Target, a C-type lectin domain-containing protein from oysters (Ostreidae), possibly a single domain of it: MQKILFLSLVYICQALAVCPQGFIEHEGSCYHVIRIQATWAEGRMYCHAYGSKFVGIETQKENTFLVNYLKSIDKQTVKINSFHLDQFHSARFWIGGNDIAQTGTYIWEGTQLPLNAGYTNYYQGSPDNGGDDLEEHCMEMSDRYNYEWNDNECKSKFYPICEMSGEDAEIIG

Starting binder, a 63-residue minibinder: SFEEDLAEFLDRARAAGVTDPDDLAALIRFFIHIYENPQEDRGLLRRLIELFRPSEEERRRRR

Computed backbone of the complex, before any changes:
């Protein structure tokens, strides 16, 4: 009985690990939206420079958290300064989903595991594998698609979302 | 100073083989972003500079 309680307290403390500056904590993970509009490849590089990975969305609970967070930063567009109101409206965000290595086979960049092996939240008709276009290999989220996942050209410049585990955050930290 | 750190960062990136102007521009934008944004950890700037040199562990292993 006491050993179980002690182990539970240790797990609770680890689940509440402090994230590095710039990252927000949710259920044992740390997330950071980089306020640089970047290509998908640049976003990957930036996430790795933080010691993190591109975000992977493996559960509905994680997706719901991220969607609510993204909506909140869209609404934080302004100090009371008229010049800034539209700059953050309709921001678009890169996530780690991609089929760069093999068209039609989507993986999370951070884990290299298939998207379709678990939870998905595709926008209707996405991913289209590019159809005739064949240039849309990277996944994004935005208000335009009700924050469902849409494939887009990887050279588009959107705000990358990075993720790291609370354990890795303590090491980097 | 920031300017000295940025110059060192760029020199190390070039020495490590990062010569494509677009890649260098992306690194510069990231470095400046970290410096200018209060929500970012400025300690990361030193870690970025050190990315392009053998680690202390690697140097110790060779002794």
């Amino acid at each position: 009985m006491q050993k179980i309680l002690f182990l539970s307290l240790v797990y609770i403390c680890q689940a509440l690990a402090v994230c590095p500056q710039g990252f927000i904590e949710h259920e044992g993970s740390c997330y950071h939206v980089i306020r640089i509009q970047a290509t998908w490849a640049e976003g990957r590089m930036y996430c790795h420079a933080y010691g993190s990975k591109f975000v992977g969305i493996e559960t509905q609970k994680e997706n719901t958290f991220l969607v609510n967070y993204l909506k909140s930063i869209d609404k934080q567009t302004v100090k009371i300064n008229s010049f800034h109101l539209d700059q953050f409206h309709s921001a678009r965000f890169w996530i780690g989903g991609n089929d760069i290595a093999q068209t039609g086979t989507y993986i999370w960049e951070g884990t290299q595991l298939p998207l379709n092996a678990g939870y998905t939240n595709y926008y209707q008709g996405s991913p289209d594998n590019g159809g005739d276009d064949l240039e849309e290999h990277c996944m994004e989220m935005s208000d335009r698609y009700n924050y469902e996942w849409n494939d887009n050209e990887c050279k588009s410049k959107f705000y990358p979302i990075c993720e790291m585990s609370g354990e890795d955050a303590e090491i980097i930290g | 100073s920031f300017e000295e750190d940025l110059a060192e960062f760029l020199d190390r990136a070039r020495a490590a083989g990062v010569t494509d102007p677009d890649d260098l521009a992306a690194l510069i934008r990231f470095f400046i972003h970290i410096y200018e944004n209060p929500q970012e950890d400025r300690g990361l700037l030193r870690r970025l500079i050190e990315l392009f040199r053998p680690s202390e562990e690697e140097r110790r292993r060779r002794r």

The site centers on a target helix bearing Glu42, Met45, Tyr46, Ala49 and Tyr50, bordered by His32 on a strand and by loop residues including Gln21, Ile36, Phe83 and Lys157. The binder faces it with helix 2, helix 3 and the loop between them. Each trial mutates the best design so far, called the parent. All structures and binding effects here are model predictions, so experiments might show something different.

## Trial 1: L51A

The L51A mutation is predicted to compromise affinity for the target severely. Leu51, on binder helix 3, has no steady contact with the target, yet the alanine variant cannot be placed on the site reliably. The contacts do not explain the loss, and the starting design stays the parent.

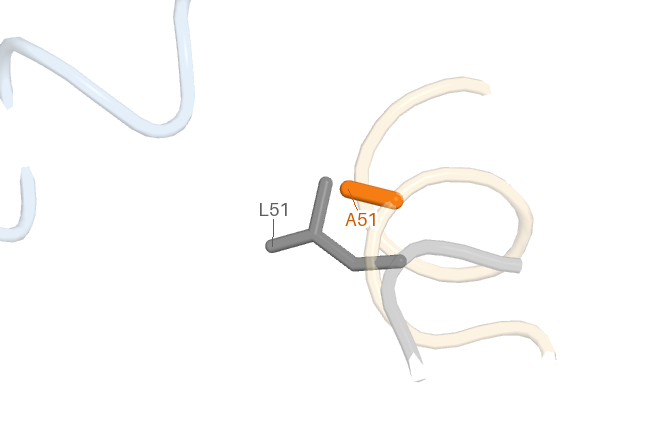
L51A laid onto the parent's pose, with the old side chain gray, the new one orange, and no target residue (blue in other close-ups) near enough to draw. Dashes in these pictures mark polar contacts in a single prediction; a bond that most other predictions lack is treated as absent in the text.

## Trial 2: L27I+R29Q+Q39Y+D41N

The short version for L27I+R29Q+Q39Y+D41N: likely much worse binding. On the parent's helix 2, Leu27 rests against target Met45, and Arg29 forms a salt bridge with target Glu42 while lying near the like-charged Lys157. In the binder loop, Asp41 meets target Gln21 and Gln39 only grazes that area. The variant has no dependable pose. Glutamine cannot keep the salt bridge, which is a plausible cost, but any of the four mutations could be responsible.

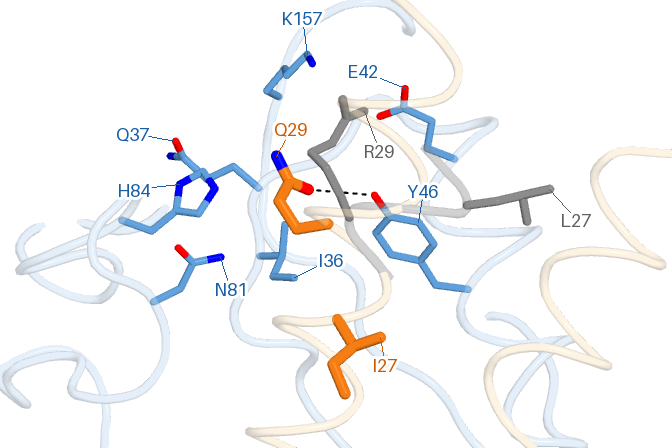
R29Q and L27I, with target residues including Glu42, Tyr46 and Lys157.

## Trial 3: L24I+Q39P+E40F+D41S

The L24I+Q39P+E40F+D41S mutant looks like a big step backward in predicted binding. Leu24, on binder helix 2, has no steady target contact, while the other mutations rewrite the loop. There the parent's Glu40 hydrogen-bonds to target His32 and Tyr50 and, through a backbone bond, to Gln21. No reliable pose emerges for the variant. Phenylalanine cannot make those side-chain bonds and proline restricts the backbone, but their effects cannot be separated from the rest.

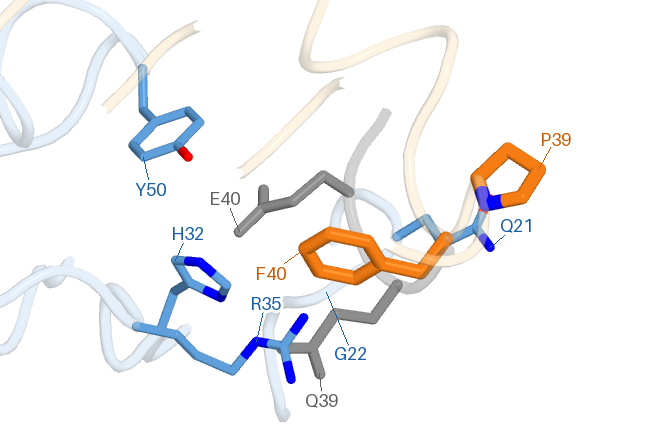
E40F and Q39P, with target Gln21, Gly22, His32, Arg35 and Tyr50.

## Trial 4: A26W+F30L+D41Y+L48I

With A26W+F30L+D41Y+L48I, predicted binding goes down sharply. All four positions touch the target in the parent. Binder Ala26 sits against target Glu42 and makes a backbone hydrogen bond with Tyr46, and binder Phe30 covers target Tyr46, Ala49 and Tyr50. Binder Asp41 and Leu48 meet target Gln21 and Ala49, respectively. The model finds no convincing placement for the variant. Tryptophan may be too large for the close approach at position 26, though it is not tested alone.

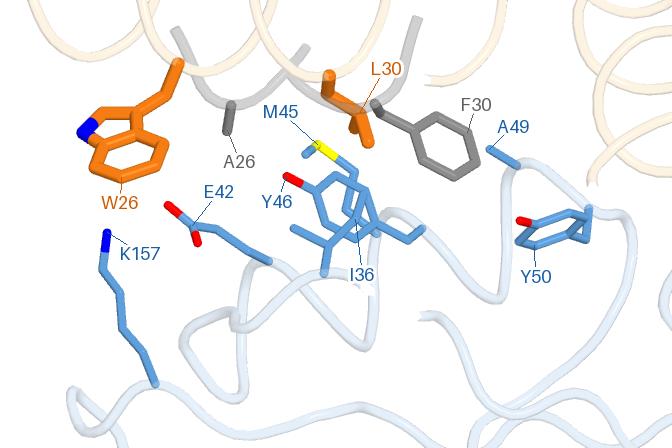
A26W and F30L laid onto the parent's pose, with target residues including Glu42, Tyr46, Ala49 and Tyr50.

## Trial 5: R12Q+Q39E+L51A+P54R

R12Q+Q39E+L51A+P54R vs. the parent: predicted to be stronger. Binder positions 12 (helix 1) and 54 (helix 3) have no steady target contact before or after. Binder Glu39 only brushes target Gln21, and Ala51 now comes just within reach of target Met45 and His48.

The larger changes lie elsewhere. Binder Phe30 trades target Ala49 for Ile36, Arg47 reaches target Ala49, and Leu48 replaces Leu27 against target Met45, while binder His33 leaves target Arg35. No single mutation can take the credit. L51A, so costly alone, is evidently acceptable in this company. All four are carried forward in the new parent.

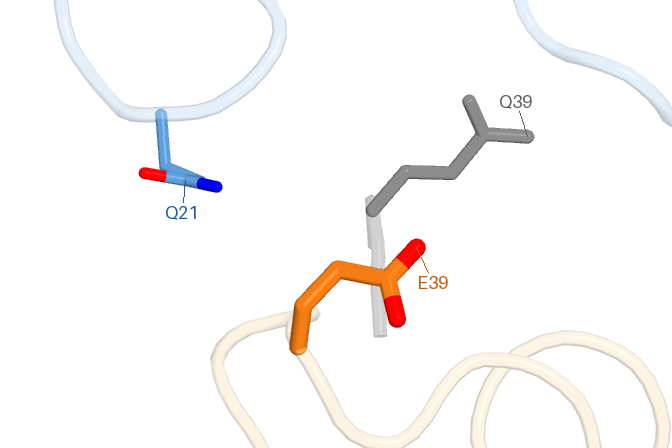
Q39E near target Gln21, with the old binder laid onto the new pose.

## Trial 6: H33I

The H33I mutation is expected to compromise affinity heavily. His33, on binder helix 2, lies against target Ile36, and with isoleucine there the binder has no trustworthy pose. A hydrophobic side chain might seem a good match for Ile36, but the position may need histidine's flat shape or polar ring nitrogens. Isoleucine's branching near the backbone is also less suited to a helix.

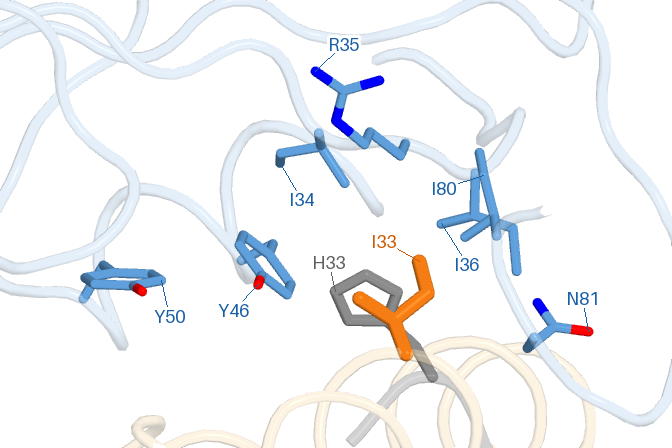
H33I, with target residues including Arg35, Ile36, Tyr46 and Tyr50.

## Trial 7: E40K

The short version for E40K: likely no change in binding. Glu40, in the binder loop, leans on target Tyr50 and hydrogen-bonds to it, whereas lysine makes no steady target contact. Elsewhere, binder His33 picks up target Arg35, Leu44 picks up target Ala49, and Ala51 takes over from Leu48 at target Met45. A tolerated charge reversal suggests that the Glu40 bond is dispensable here, or that these adjustments make up for it. The parent keeps Glu40.

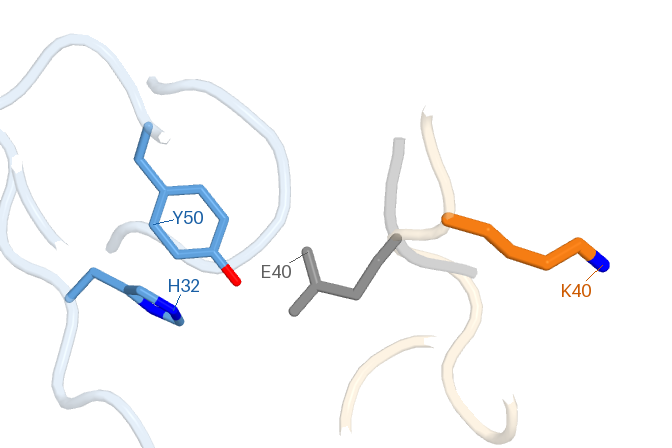
E40K, with target His32 and Tyr50.

## Trial 8: F30L

The F30L mutant looks like a major step backward in modelled binding. Leucine on binder helix 2 touches the same target residues as phenylalanine does: Ile36, Tyr46 and Tyr50. However, the pose shifts. Binder Asp23 and Leu27 move onto target Met45 and His33 onto target Arg35, while helix 3 loses contacts made by Arg47 and Leu48. The broad aromatic ring probably fills the space by the target tyrosines, and so sets the binder's position, in a way leucine cannot.

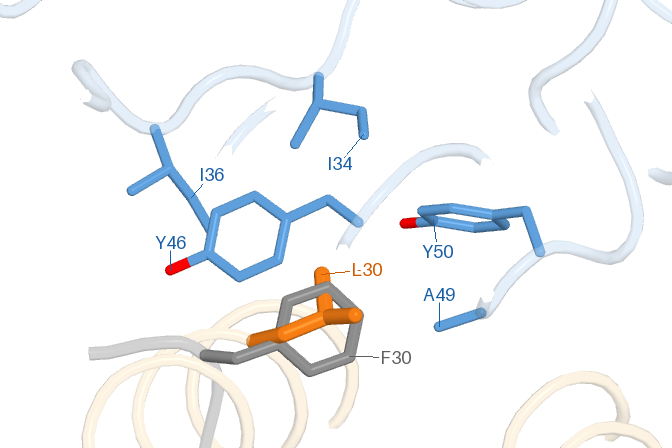
F30L, with target Ile34, Ile36, Tyr46, Ala49 and Tyr50.

## Trial 9: R47N

What happens to predicted binding with R47N is that it goes up. Arg47, on binder helix 3, simply rests against target Ala49. Asparagine keeps that contact and adds a hydrogen bond to the Ala49 backbone. Alanine's side chain offers no polar partner, so a short amide that reaches the main chain plausibly suits this spot better than a long, flexible, charged group. R47N joins the parent.

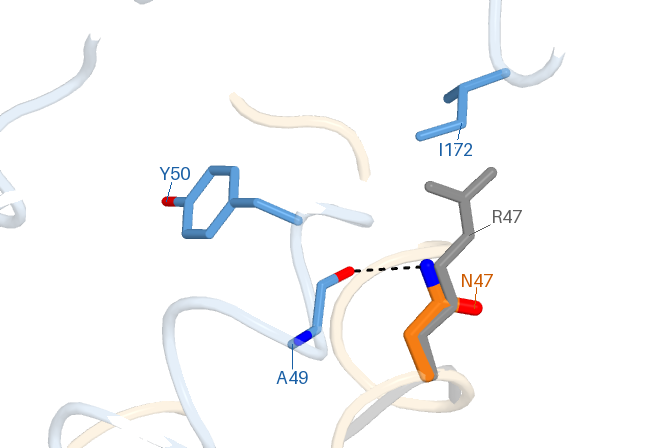
R47N, with target Ala49, Tyr50 and Ile172.

## Trial 10: F52I

F52I vs. the parent: equivalent in predicted binding. Both side chains, on binder helix 3, lie against target Met45. In the variant, binder Ala51 and Ser55 also settle against Met45 and binder His33 hydrogen-bonds to target Tyr50, with no net benefit. The flexible, nonpolar methionine seems content with either an aromatic or an aliphatic neighbor. Phe52 stays.

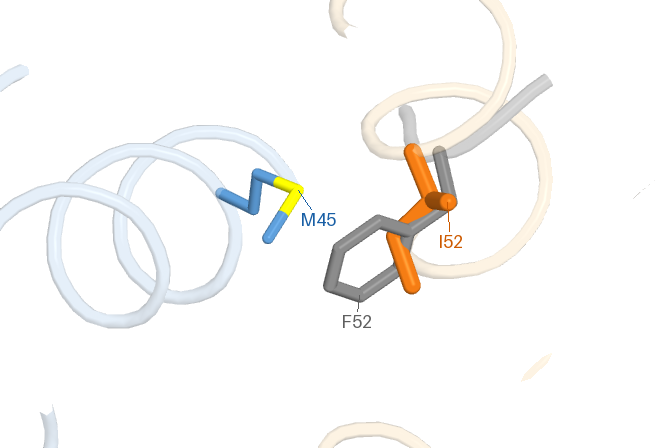
F52I, with target Met45.

## Trial 11: L44I

The L44I mutation is predicted to compromise affinity for the target. Leu44, on binder helix 3, sits against target Tyr50, and isoleucine touches both Tyr50 and Ala49. Farther along the helix, binder Ala51 and Ser55 gain target Met45 and Phe52 gains target Tyr46, while Leu48 loses Met45. A wider set of contacts is not necessarily a better fit. Isoleucine is the same size as leucine, so the likely cost is its branching, which may seat the helix less well.

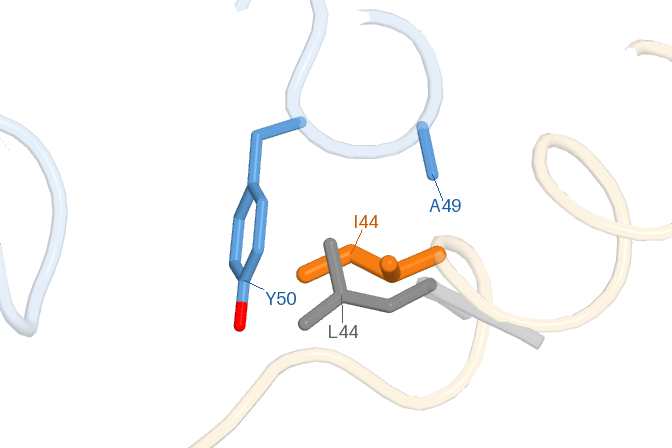
L44I, with target Ala49 and Tyr50.

## Trial 12: L44F

The short version for L44F: likely far worse binding. Phenylalanine keeps the contact that binder Leu44 has with target Tyr50, and binder His33 gains a hydrogen bond to the same tyrosine, so the contacts alone do not explain the drop. Taken with L44I, the result suggests a space suited to leucine's shape, where neither different branching nor a bulkier ring fits well. The parent keeps Leu44.

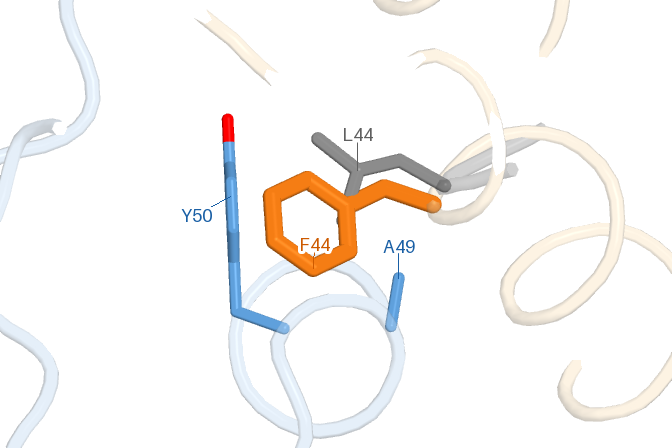
L44F, with target Ala49 and Tyr50.

## Trial 13: L48A

The L48A mutant looks like an improvement in predicted binding. Leu48, on binder helix 3, touches target Met45, Tyr46 and Ala49, whereas alanine only skims Ala49. Around it, binder Phe30 exchanges target Ile36 for Ala49, His33 hydrogen-bonds to target Tyr50, and Ala51 closes in on target Met45. The leucine may have been acting as a spacer, so that trimming it lets its neighbors sit better. L48A is carried forward.

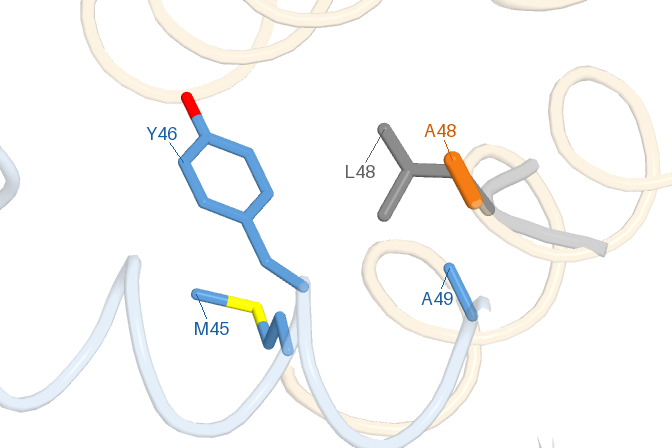
L48A, with target Met45, Tyr46 and Ala49.

## Trial 14: D23E

With D23E, computed binding goes down steeply. Neither aspartate nor glutamate at this position on binder helix 2 has a steady target contact, and the charge is unchanged, so the interface gives no explanation. Aspartate near the start of a helix can stabilize the first turn, and a similar role in the binder's own fold is possible here. Asp23 stays.

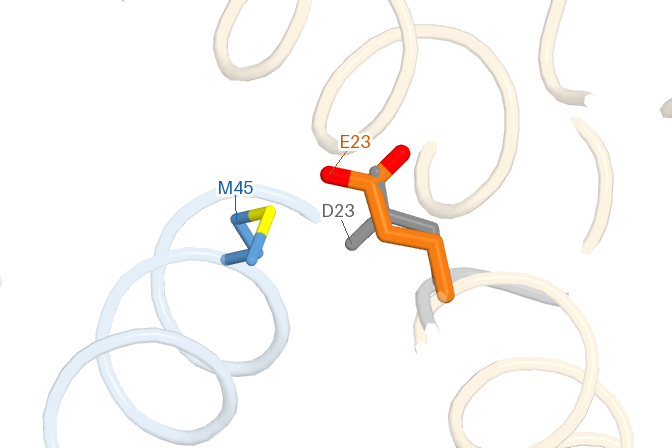
D23E, with target Met45.

## Trial 15: A48V

A48V vs. the parent: predicted to be equivalent. Where binder Ala48 hardly reaches target Ala49, valine makes real contact with both Tyr46 and Ala49, but binder Phe30 loses its own contact with Ala49. Position 48 appears to have room for alanine or valine, with the longer leucine fitting less well. The parent keeps Ala48.

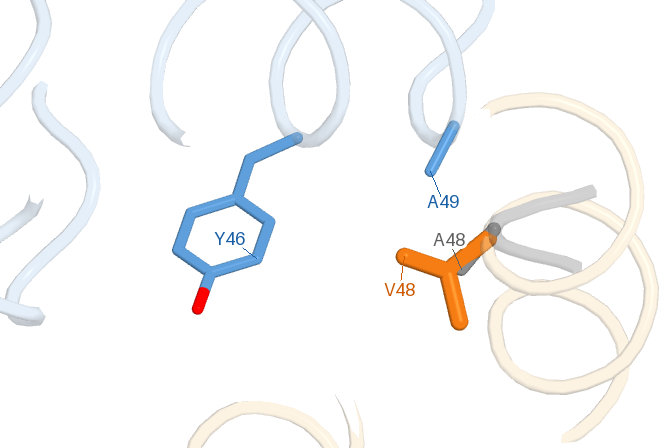
A48V, with target Tyr46 and Ala49.

## Trial 16: D22Y+F30M+E36L+F52Y

The D22Y+F30M+E36L+F52Y combination is expected to compromise affinity badly. On binder helix 2, positions 22 and 36 give up faint contacts, the first with target Glu42 and the second with target Asn81 and Ser82. Binder Met30 still touches target Tyr46, Ala49 and Tyr50, while Tyr52 on helix 3 keeps target Met45 but loses Tyr46. The binder's His33 bond to target Tyr50 and its Ala51 contact with Met45 also disappear. Given F30L, losing the ring at position 30 is a reasonable suspect, but this trial does not isolate it.

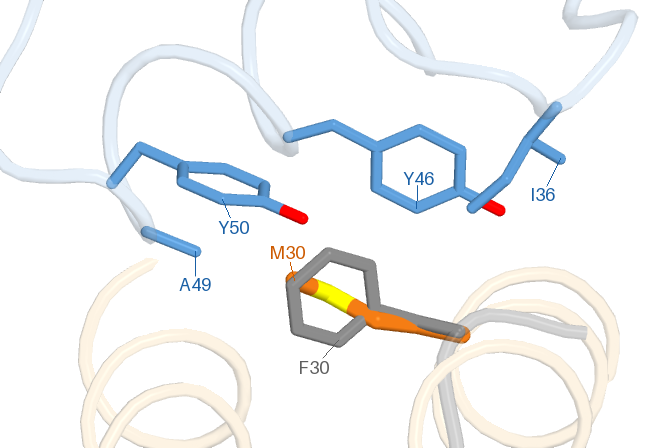
F30M, with target Ile36, Tyr46, Ala49 and Tyr50.

## Trial 17: E36R

The short version for E36R: likely no change in binding. Glu36, on binder helix 2, only brushes target Asn81 and Ser82, and arginine has no steady target contact. This rim position probably faces mostly solvent, where either charge is comfortable. The parent is unchanged.

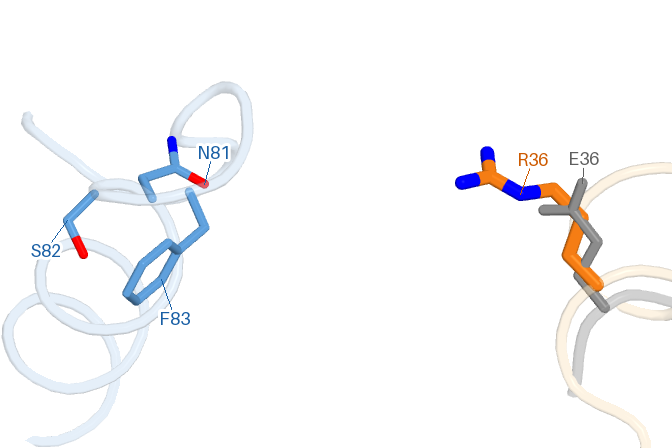
E36R, with target Asn81, Ser82 and Phe83.

## Trial 18: F2A

The F2A mutant looks like a wash in predicted binding. Phe2, on binder helix 1, makes only glancing contact with target Phe83, and alanine makes no steady contact. The two rings apparently meet too loosely to contribute much. The parent keeps Phe2.

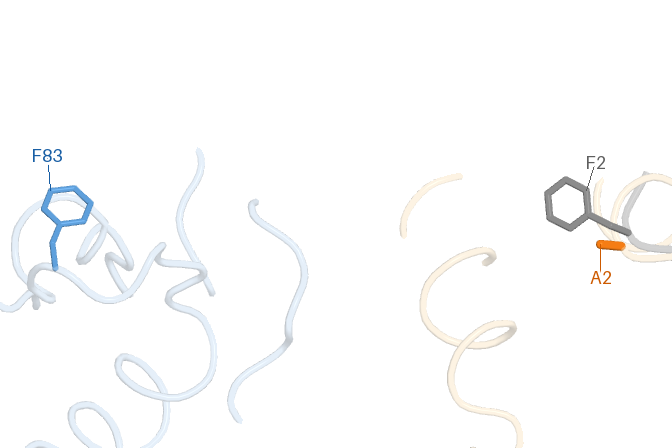
F2A, with target Phe83.

## The best design

The best design comes from trial 13 and carries R12Q+Q39E+R47N+L48A+L51A+P54R. It is predicted to bind far better than the starting binder, and its interface is modelled with confidence.

Final sequence: SFEEDLAEFLDQARAAGVTDPDDLAALIRFFIHIYENPEEDRGLLRNAIEAFRRSEEERRRRR

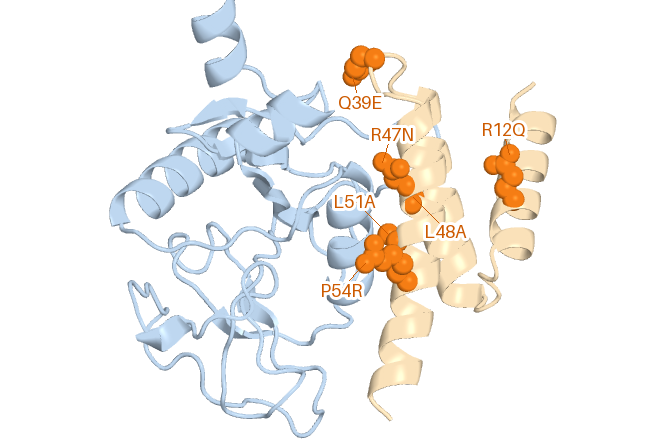
The whole final complex, with the target pale blue, the binder pale orange, and side chains that differ from the start as orange spheres.

## What this target wants

The predictions favor a binder that closely covers the largely nonpolar patch of target Met45, Tyr46, Ala49 and Tyr50. On binder helix 2, they favor the aromatic Phe30 over the two tyrosines, and His33 lying against target Ile36 and hydrogen-bonding to Tyr50. The final model also has binder Ala26 tucked against target Glu42 and Tyr46, Arg29 paired with target Glu42, and Ile32 against target Phe83, though none of these is tested alone.

On binder helix 3, the predictions favor leucine at 44 against target Tyr50, asparagine at 47 to bond with the target Ala49 backbone, and a small side chain, alanine or valine, at 48. Binder Ala51, Phe52 and Ser55 gather around target Met45. Isoleucine serves as well at 52, and Ala51 is supported only alongside the mutations it arrives with. Binder positions 2, 36 and 40 accept the substitutions tried singly, including charge reversals at 36 and 40.

The models argue against dropping the ring at binder position 30, placing isoleucine at 33, reshaping Leu44 or lengthening Asp23. Extra contacts are not in themselves a gain on this surface, where fit appears to matter more than bulk.